# Questions for a Two-Helix Binder on a Lysine-Rich Ribosomal Protein

The target is the large ribosomal subunit protein eL30 from Candidatus Lokiarchaeota. Its chosen site poses a mixed chemical problem: greasy side chains sit in a surface studded with lysines. A binder must cover the first without leaving the second unanswered. The starting binder is a small protein with two helices joined by a long, strongly acidic loop. Nothing here was tested at the bench: each structure is modelled, and each effect on binding is a model's prediction.

Target sequence: MSYKRGQQKLKKRKRTSAKLSFDENKEINVAVKTGKVLLGTKSVLKQLSMGDLKLLILANNAPKQVVDQIKLFNNCLETPVPIFTSKNSSWDLGAVCAKPFWVSTVGILSEGNSSILKVIK

Starting binder sequence: SSDEKKEQYRKLIGWLEEMIKDVANGDGDDEDEEEQQEEEEEEEINPEDRAKMIAKLEKIKEKAEKMLKEL

Predicted starting complex, target first:
Amino acid sequence: MSYKRGQQKLKKRKRTSAKLSFDENKEINVAVKTGKVLLGTKSVLKQLSMGDLKLLILANNAPKQVVDQIKLFNNCLETPVPIFTSKNSSWDLGAVCAKPFWVSTVGILSEGNSSILKVIK
Amino acid sequence: SSDEKKEQYRKLIGWLEEMIKDVANGDGDDEDEEEQQEEEEEEEINPEDRAKMIAKLEKIKEKAEKMLKEL
Repeated sequence: MSYKRGQQKLKKRKRTSAKLSFDENKEINVAVKTGKVLLGTKSVLKQLSMGDLKLLILANNAPKQVVDQIKLFNNCLETPVPIFTSKNSSWDLGAVCAKPFWVSTVGILSEGNSSILKVIK
Repeated sequence: SSDEKKEQYRKLIGWLEEMIKDVANGDGDDEDEEEQQEEEEEEEINPEDRAKMIAKLEKIKEKAEKMLKEL
């Protein structure tokens, strides 16, 4: 009995917004905790040049100039890295990464135990 | 349009030049970094990775300069 009401609220949030079973925020948080990620546009671009990033994640309110610069940088690589635009604002993305500051760009070096790379596929 | 894309490439080339200087000098130097959210880990670059990163950034800069010329 008690499970129905709590699960109904969680079910609605999880299943309708996450395309069936995928919870973006959970997977980013797991990648931060169990994998290796870079936070911040400068650090991400430096590492992007080395070719060991698996995914770029942009906040939904990242400045257009920054987004365009990242895309141009990425297109100058021999193997461009997939770019995913998060549903989170930069404030929310920072909170998801368990940081007390705004984060507009996240680079995934290792997904750890997360399934965040499924946003590519 | 073309003019907007040329300006984007010019800005990208400037970013690349700053990044190359920053990596080469080890510690930034030009105060261009305060507008970005900072990461908390920035001392993983050993001398060999530093030289490799500079070479990679130079190749990317050359590609961007070529793209700008073709516009």

On the target, Leu45, Met50, Leu72 and Phe73 supply much of the nonpolar surface, and Lys42, Lys46 and Lys99 supply positive charge. The starting binder is the first baseline.

## The second helix and the acidic loop

What happens with serine in place of Glu38, glutamate in place of Lys52 and alanine in place of Lys56?

This candidate ranks level with the baseline, which stands. Binder residues 52 and 56 lie on the second helix, against the target's Met50 and Ser49 respectively, and both replacements keep those contacts. In the loop, Ser38 only grazes the target's Lys99. Perhaps neither lysine's charge matters much here.

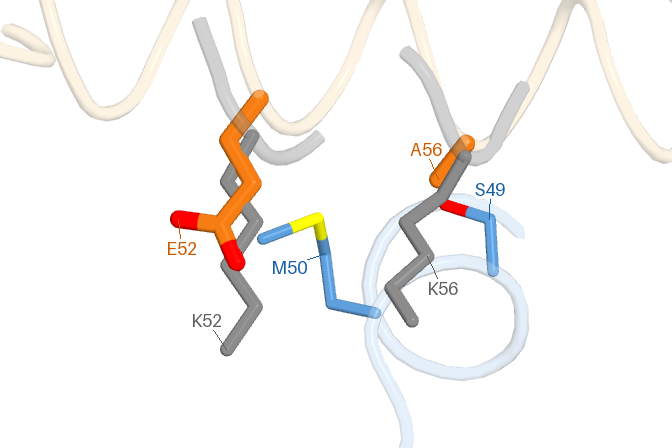
Glutamate in place of Lys52 and alanine in place of Lys56, with the old side chains gray, the new ones orange, and the target's Ser49 and Met50 blue. Throughout, dashed lines are the polar contacts of just the one model drawn; some don't hold up in repeat predictions, and the text doesn't count them.

Can the loop change with lysine in place of Glu33, methionine in place of Glu39 and alanine in place of Glu40?

Predicted binding is essentially unchanged, so the baseline stays. Met39 gains contact with the target's Phe101, a plausible nonpolar pairing, while Ala40 gives up a faint touch on Lys99. Position 33 meets nothing before or after.

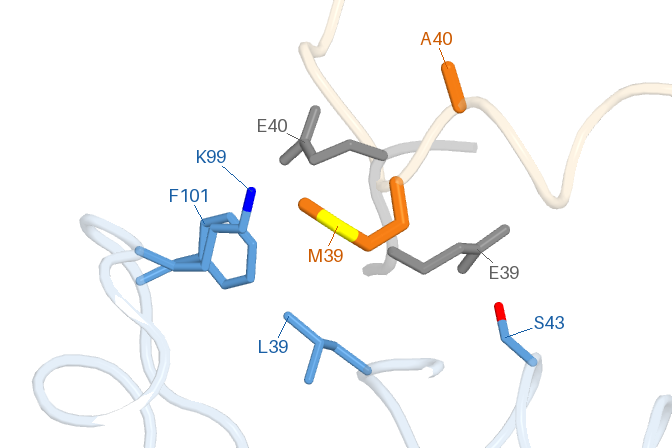
Methionine in place of Glu39 and alanine in place of Glu40, near the target's Leu39, Ser43, Lys99 and Phe101.

## The first helix beside Leu72 and Phe73

What follows from serine in place of Gln8, threonine in place of Leu12 and methionine in place of Gln37?

The candidate is predicted to impair binding severely, and the model settles on no reliable pose. In the baseline, Gln8 on the first helix hydrogen-bonds to the target's Asp68, and Leu12 covers Leu72 and Phe73. Loop residue Gln37 makes only glancing contacts. Threonine is smaller and more polar than leucine, which may suit that greasy patch poorly, but the three mutations cannot be separated.

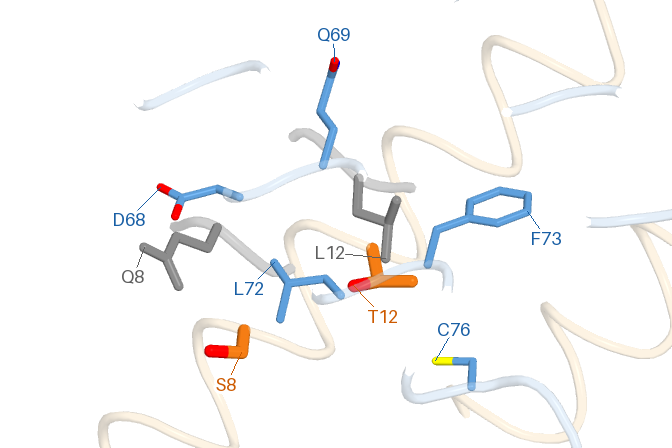
Serine in place of Gln8 and threonine in place of Leu12, near the target's Asp68, Gln69, Leu72, Phe73 and Cys76.

How does the site take leucine in place of Asp22, phenylalanine in place of Glu44 and phenylalanine in place of Met53?

It ranks far lower, again without a dependable pose, and the baseline stands. Asp22, on the first helix, forms a salt bridge with the target's Lys42, which uncharged leucine cannot make. Met53, on the second helix, rests against Lys46 and Met50; Glu44 has no steady contact. Which mutation does the damage is unknown.

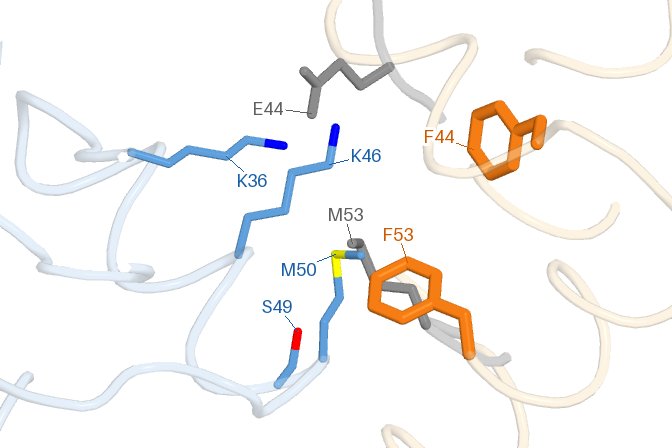
Phenylalanine in place of Glu44 and phenylalanine in place of Met53, near the target's Lys36, Lys46, Ser49 and Met50.

Would isoleucine in place of Leu12, leucine in place of Gln36 and glycine in place of Glu44 be gentler?

No: the candidate is expected to be a far weaker binder, with no trustworthy pose. Leu12 touches the target's Leu72 and Phe73, and its backbone hydrogen-bonds to Gln69. Isoleucine is equally nonpolar, so lost greasiness does not explain this result. The two loop positions had no steady contacts to lose.

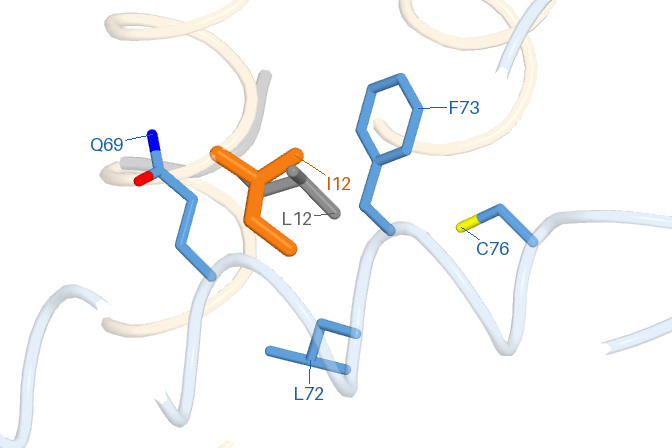
Isoleucine in place of Leu12, near the target's Gln69, Leu72, Phe73 and Cys76.

And asparagine in place of Gln8, proline in place of Asp22 and valine in place of Leu57?

These mutations are together computed to be highly unfavorable, and the pose is lost. They put at risk Gln8's hydrogen bond to the target's Asp68, Asp22's salt bridge to Lys42, and the contacts of Leu57, on the second helix, with Ser49 and Phe73. Proline is a likely suspect because it disrupts helices, though nothing isolates it.

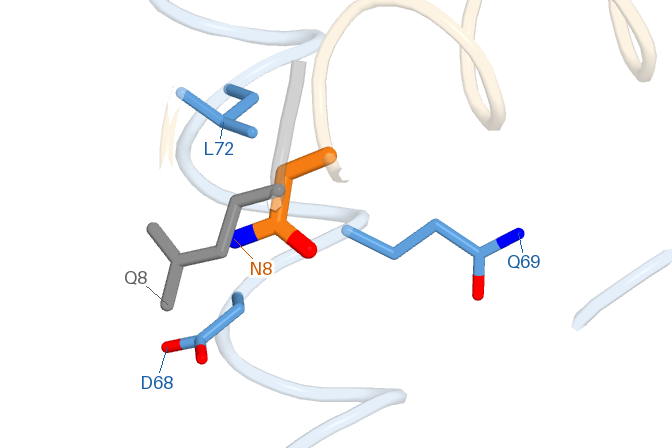
Asparagine in place of Gln8, near the target's Asp68, Gln69 and Leu72.

## Around Met50 and Leu45

What do aspartate in place of Glu44, tryptophan in place of Asp49 and glutamate in place of Lys56 do?

They leave the predicted ranking about where it was, and the baseline is kept. Trp49, on the second helix, now lies against the target's Met50, which Asp49 only grazed. Glu56 keeps Ser49 and adds Met50. The extra contacts bring no visible gain, and the model gives no reason why.

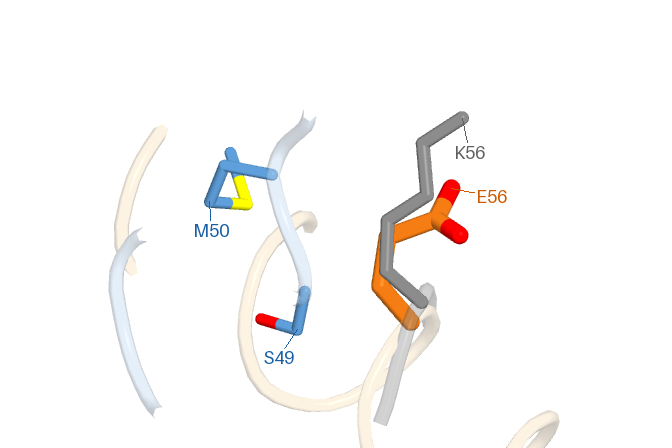
Glutamate in place of Lys56, near the target's Ser49 and Met50.

Can the first helix carry serine in place of Lys11, tyrosine in place of Trp15 and tryptophan in place of Val23?

This candidate ranks far lower, and its pose shifts. Trp15 had covered the target's Thr41, Leu45 and Gln69; Tyr15 meets Leu45 and Phe73 instead. Trp23 trades Lys46 for Met50, and Met19 loses Leu45. A new salt bridge from Asp32 to Lys42 does not compensate. The bulk of tryptophan at 23 may force the shift.

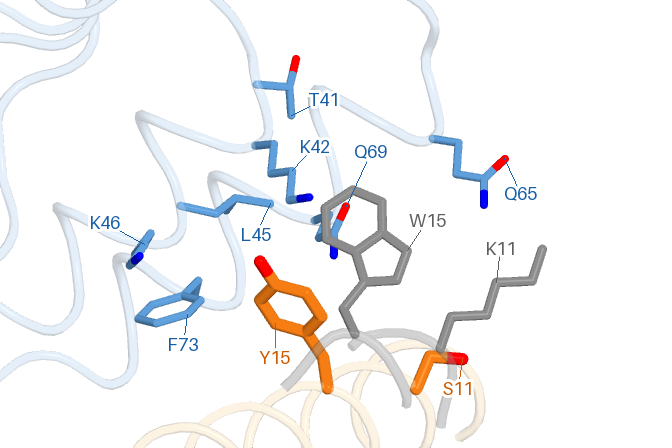
Serine in place of Lys11 and tyrosine in place of Trp15, near the target's Thr41, Lys42, Leu45, Lys46, Gln65, Gln69 and Phe73.

What about lysine in place of Gln37, threonine in place of Glu38 and leucine in place of Ile60?

Together they are expected to hurt binding badly, and no credible pose emerges. Ile60, on the second helix, touches the target's Ser49, Phe73 and Leu77. In the loop, a new positive charge at 37 and a lost negative one at 38 may sit badly near so many lysines, but leucine at 60 could equally be at fault.

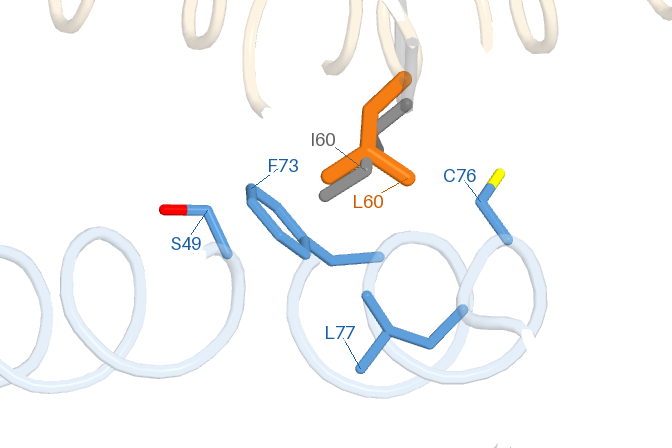
Leucine in place of Ile60, near the target's Ser49, Phe73, Cys76 and Leu77.

Does the loop notice alanine in place of Gln37, asparagine in place of Glu38 and proline in place of Glu40?

Hardly: predicted binding holds level and the baseline remains. Gln37 and Glu40 made only fleeting contacts, which disappear, while Asn38 just grazes the target's Phe101. With so little at stake in these contacts, a small effect is unsurprising.

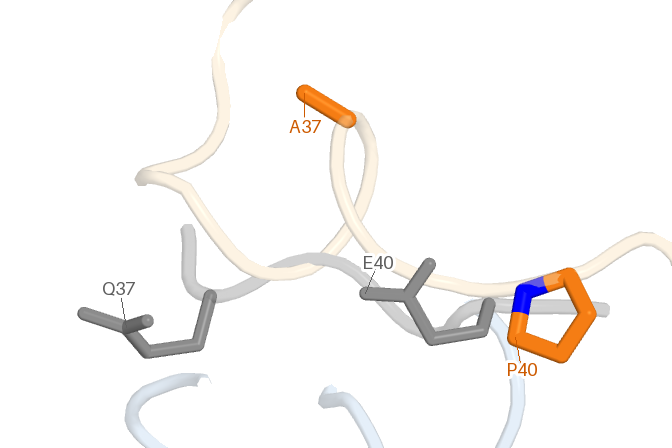
Alanine in place of Gln37 and proline in place of Glu40, with the old binder laid onto the new pose and no target residue close enough to be drawn.

How does the first helix fare with tyrosine in place of Leu12, threonine in place of Trp15 and tyrosine in place of Val23?

Very poorly: the candidate is predicted to be a much weaker binder and has no settled pose. It alters the side chains facing the target's Leu72 and Phe73 (from 12), Leu45 (from 15) and Lys46 (from 23). Changed size and added polarity at all three may be too much at once.

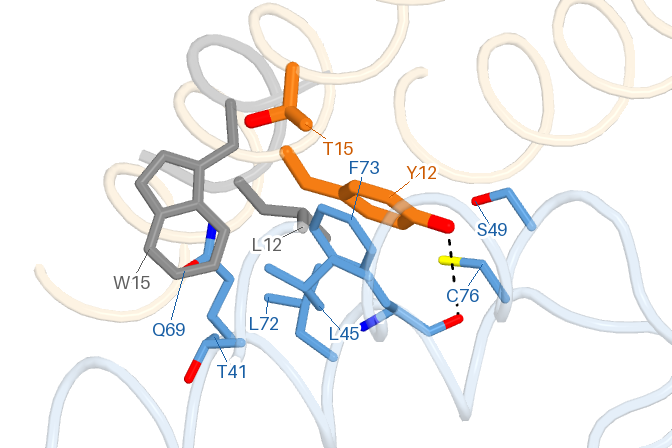
Tyrosine in place of Leu12 and threonine in place of Trp15, near the target's Thr41, Leu45, Ser49, Gln69, Leu72, Phe73 and Cys76.

## The middle of the first helix and its neighbors

What do isoleucine in place of Leu16, leucine in place of Met19 and arginine in place of Ala55 bring?

This candidate is predicted to improve binding and becomes the new baseline, carrying all three mutations. Ile16 still rests against the target's Phe73. Leu19 keeps Leu45 and Lys46, gaining Lys42 while losing Phe73. Arg55, on the second helix, touches nothing steadily. Both first-helix changes preserve nonpolar character, which probably suits this patch, but the gain belongs to the set.

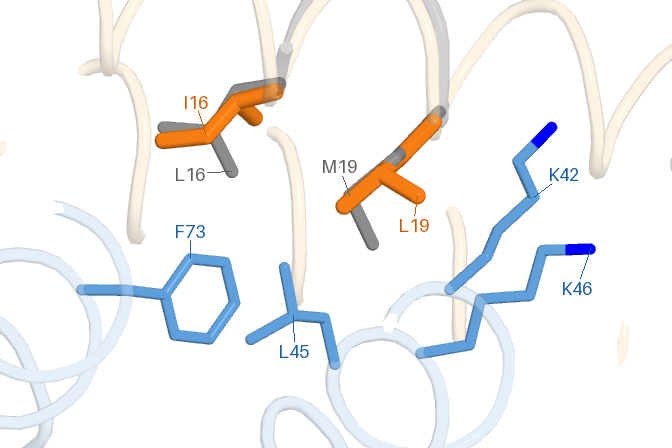
Isoleucine in place of Leu16 and leucine in place of Met19, near the target's Lys42, Leu45, Lys46 and Phe73.

On that baseline, what of phenylalanine in place of Glu41, aspartate in place of Glu42 and alanine in place of Met53?

It ranks far lower, so the baseline holds. Ala53 merely grazes the target's Met50 and loses Lys46, as expected of a much shorter side chain. Phe41, in the loop, gains contact with Lys46, and Glu40 gains Leu38, yet neither rescues the candidate. Asp42 finds no steady partner.

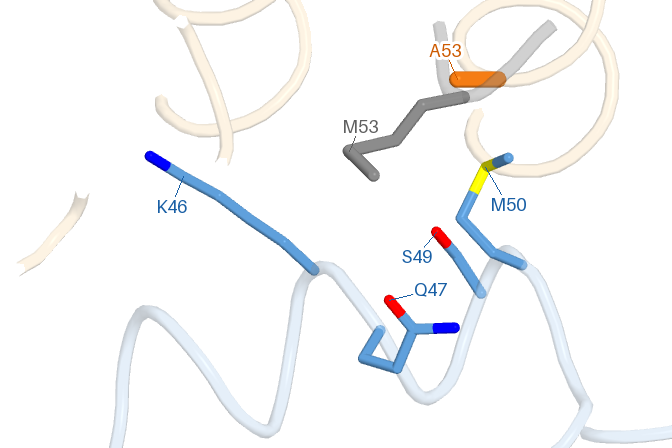
Alanine in place of Met53, near the target's Lys46, Gln47, Ser49 and Met50.

Can a charge replace a greasy side chain, with lysine in place of Leu19, aspartate in place of Glu35 and aspartate in place of Glu38?

The combination is computed to be strongly unfavorable, and the pose moves. Lys19 loses all of Leu19's contacts with the target's Lys42, Leu45 and Lys46; repulsion between lysines is a reasonable inference. Asp38 settles against Phe101, but Ile16 loses Phe73.

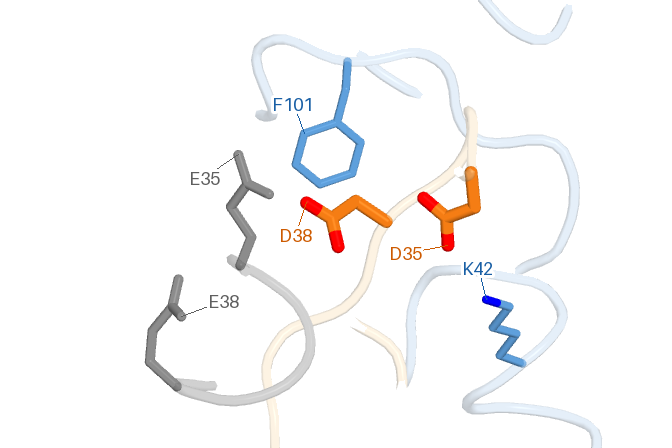
Aspartate in place of Glu35 and aspartate in place of Glu38, with the old binder laid onto the new pose, near the target's Lys42 and Phe101.

Do glutamate in place of Leu12, glutamine in place of Trp15 and tyrosine in place of Gln36 work together?

They are predicted to impair binding, and the baseline stays. Glu12 still touches the target's Gln69, Leu72 and Phe73, but a charge is a poor match for the last two. Gln15 keeps only Gln69, losing Thr41, Leu45 and Ile70. Tyr36 gains Trp102 in the loop region without making up the difference.

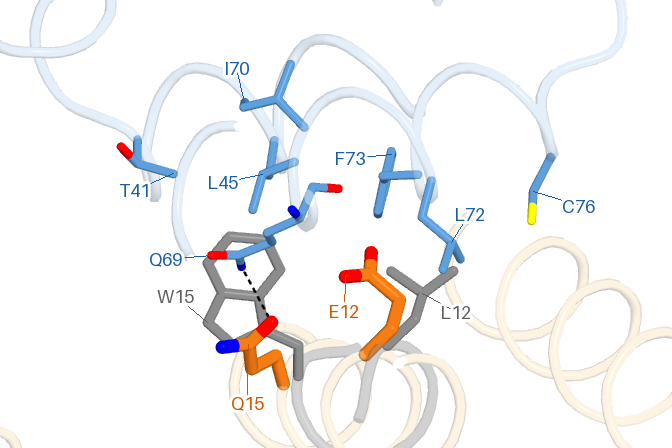
Glutamate in place of Leu12 and glutamine in place of Trp15, near the target's Thr41, Leu45, Gln69, Ile70, Leu72, Phe73 and Cys76.

## Both helices, then the loop again

What if leucine stands in place of Trp15, leucine in place of Lys52 and valine in place of Ile60?

The candidate ranks higher and becomes the baseline with all three mutations. Leu15 keeps the target's Leu45 and Gln69 but gives up Thr41 and Ile70. Leu52 still meets Met50, Val60 retains only Phe73, and Lys56 gains Met50. A smaller nonpolar side chain may be enough at 15, though the contacts do not fully explain the gain.

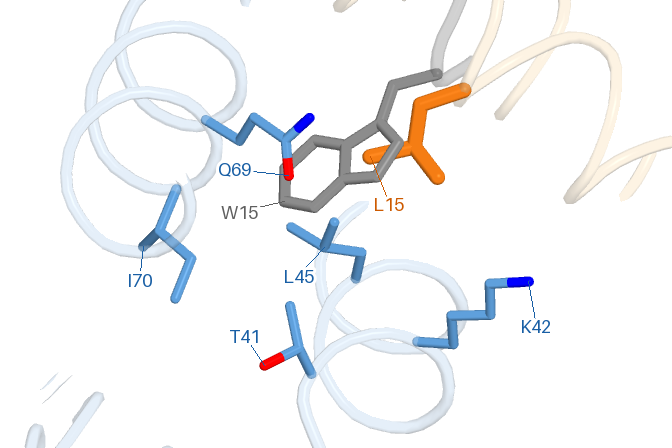
Leucine in place of Trp15, near the target's Thr41, Lys42, Leu45, Gln69 and Ile70.

Does this baseline need its loop contacts, given aspartate in place of Glu35, alanine in place of Gln37 and serine in place of Glu38?

The prediction shows no clear change, and the baseline stands. That is surprising: Gln37 had rested against the target's Trp102, and Glu38's side chain had hydrogen-bonded to Thr41. Both sets of contacts vanish, and the model offers no explanation for the lack of cost.

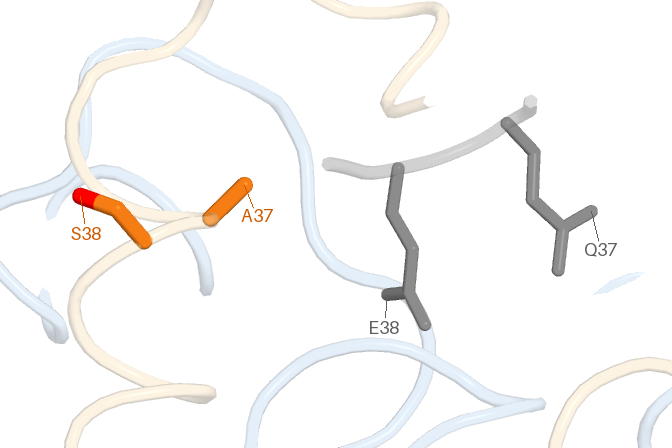
Alanine in place of Gln37 and serine in place of Glu38, with the old binder laid onto the new pose and no target residue close enough to be drawn.

And valine in place of Ile16, serine in place of Glu33 and lysine in place of Leu52?

This one is expected to bind about as well as the baseline, which is kept. Val16 still touches the target's Phe73, and Lys52 still touches Met50. Valine is as nonpolar as isoleucine, which fits the even result.

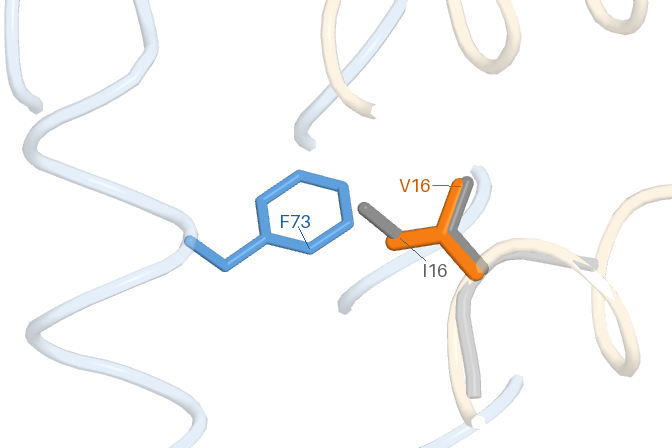
Valine in place of Ile16, near the target's Phe73.

The overall best is therefore the baseline with Leu15, Ile16, Leu19, Leu52, Arg55 and Val60, predicted to bind far more strongly than the starting binder.

Final binder sequence: SSDEKKEQYRKLIGLIEELIKDVANGDGDDEDEEEQQEEEEEEEINPEDRALMIRKLEKVKEKAEKMLKEL

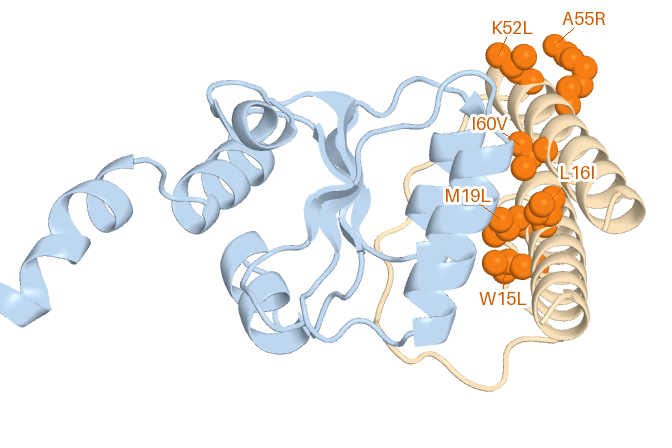
The whole final complex, with the target pale blue, the binder pale orange, and side chains that differ from the start shown as orange spheres.

## What this target wants from a binder

The predictions favor a nonpolar face on the first helix. Leucine at 12 covers the target's Leu72 and Phe73, and every candidate that replaces it ranks lower, always alongside other mutations. Leucine at 15 and 19 and isoleucine or valine at 16 fit the better candidates; polar or charged replacements at 15 and 19 appear only in losing ones. Gln8 and Val23 are also best left alone, on similarly entangled evidence.

On the second helix, Met53 and Leu57 are worth keeping, and valine serves at 60. Positions 52 and 56 look forgiving, even of a change in charge.

Around this core, acidic residues answer the lysines. In the final model, Glu18 pairs with the target's Lys42, Glu41 with Lys99, Glu42 with Lys46 and Glu43 with Lys36. Individual loop contacts at 37, 38 and 40 seem dispensable. The predictions advise against placing positive charge toward the lysines, polar groups against Leu45 or Phe73, or proline within the first helix, though no single mutation was tried alone.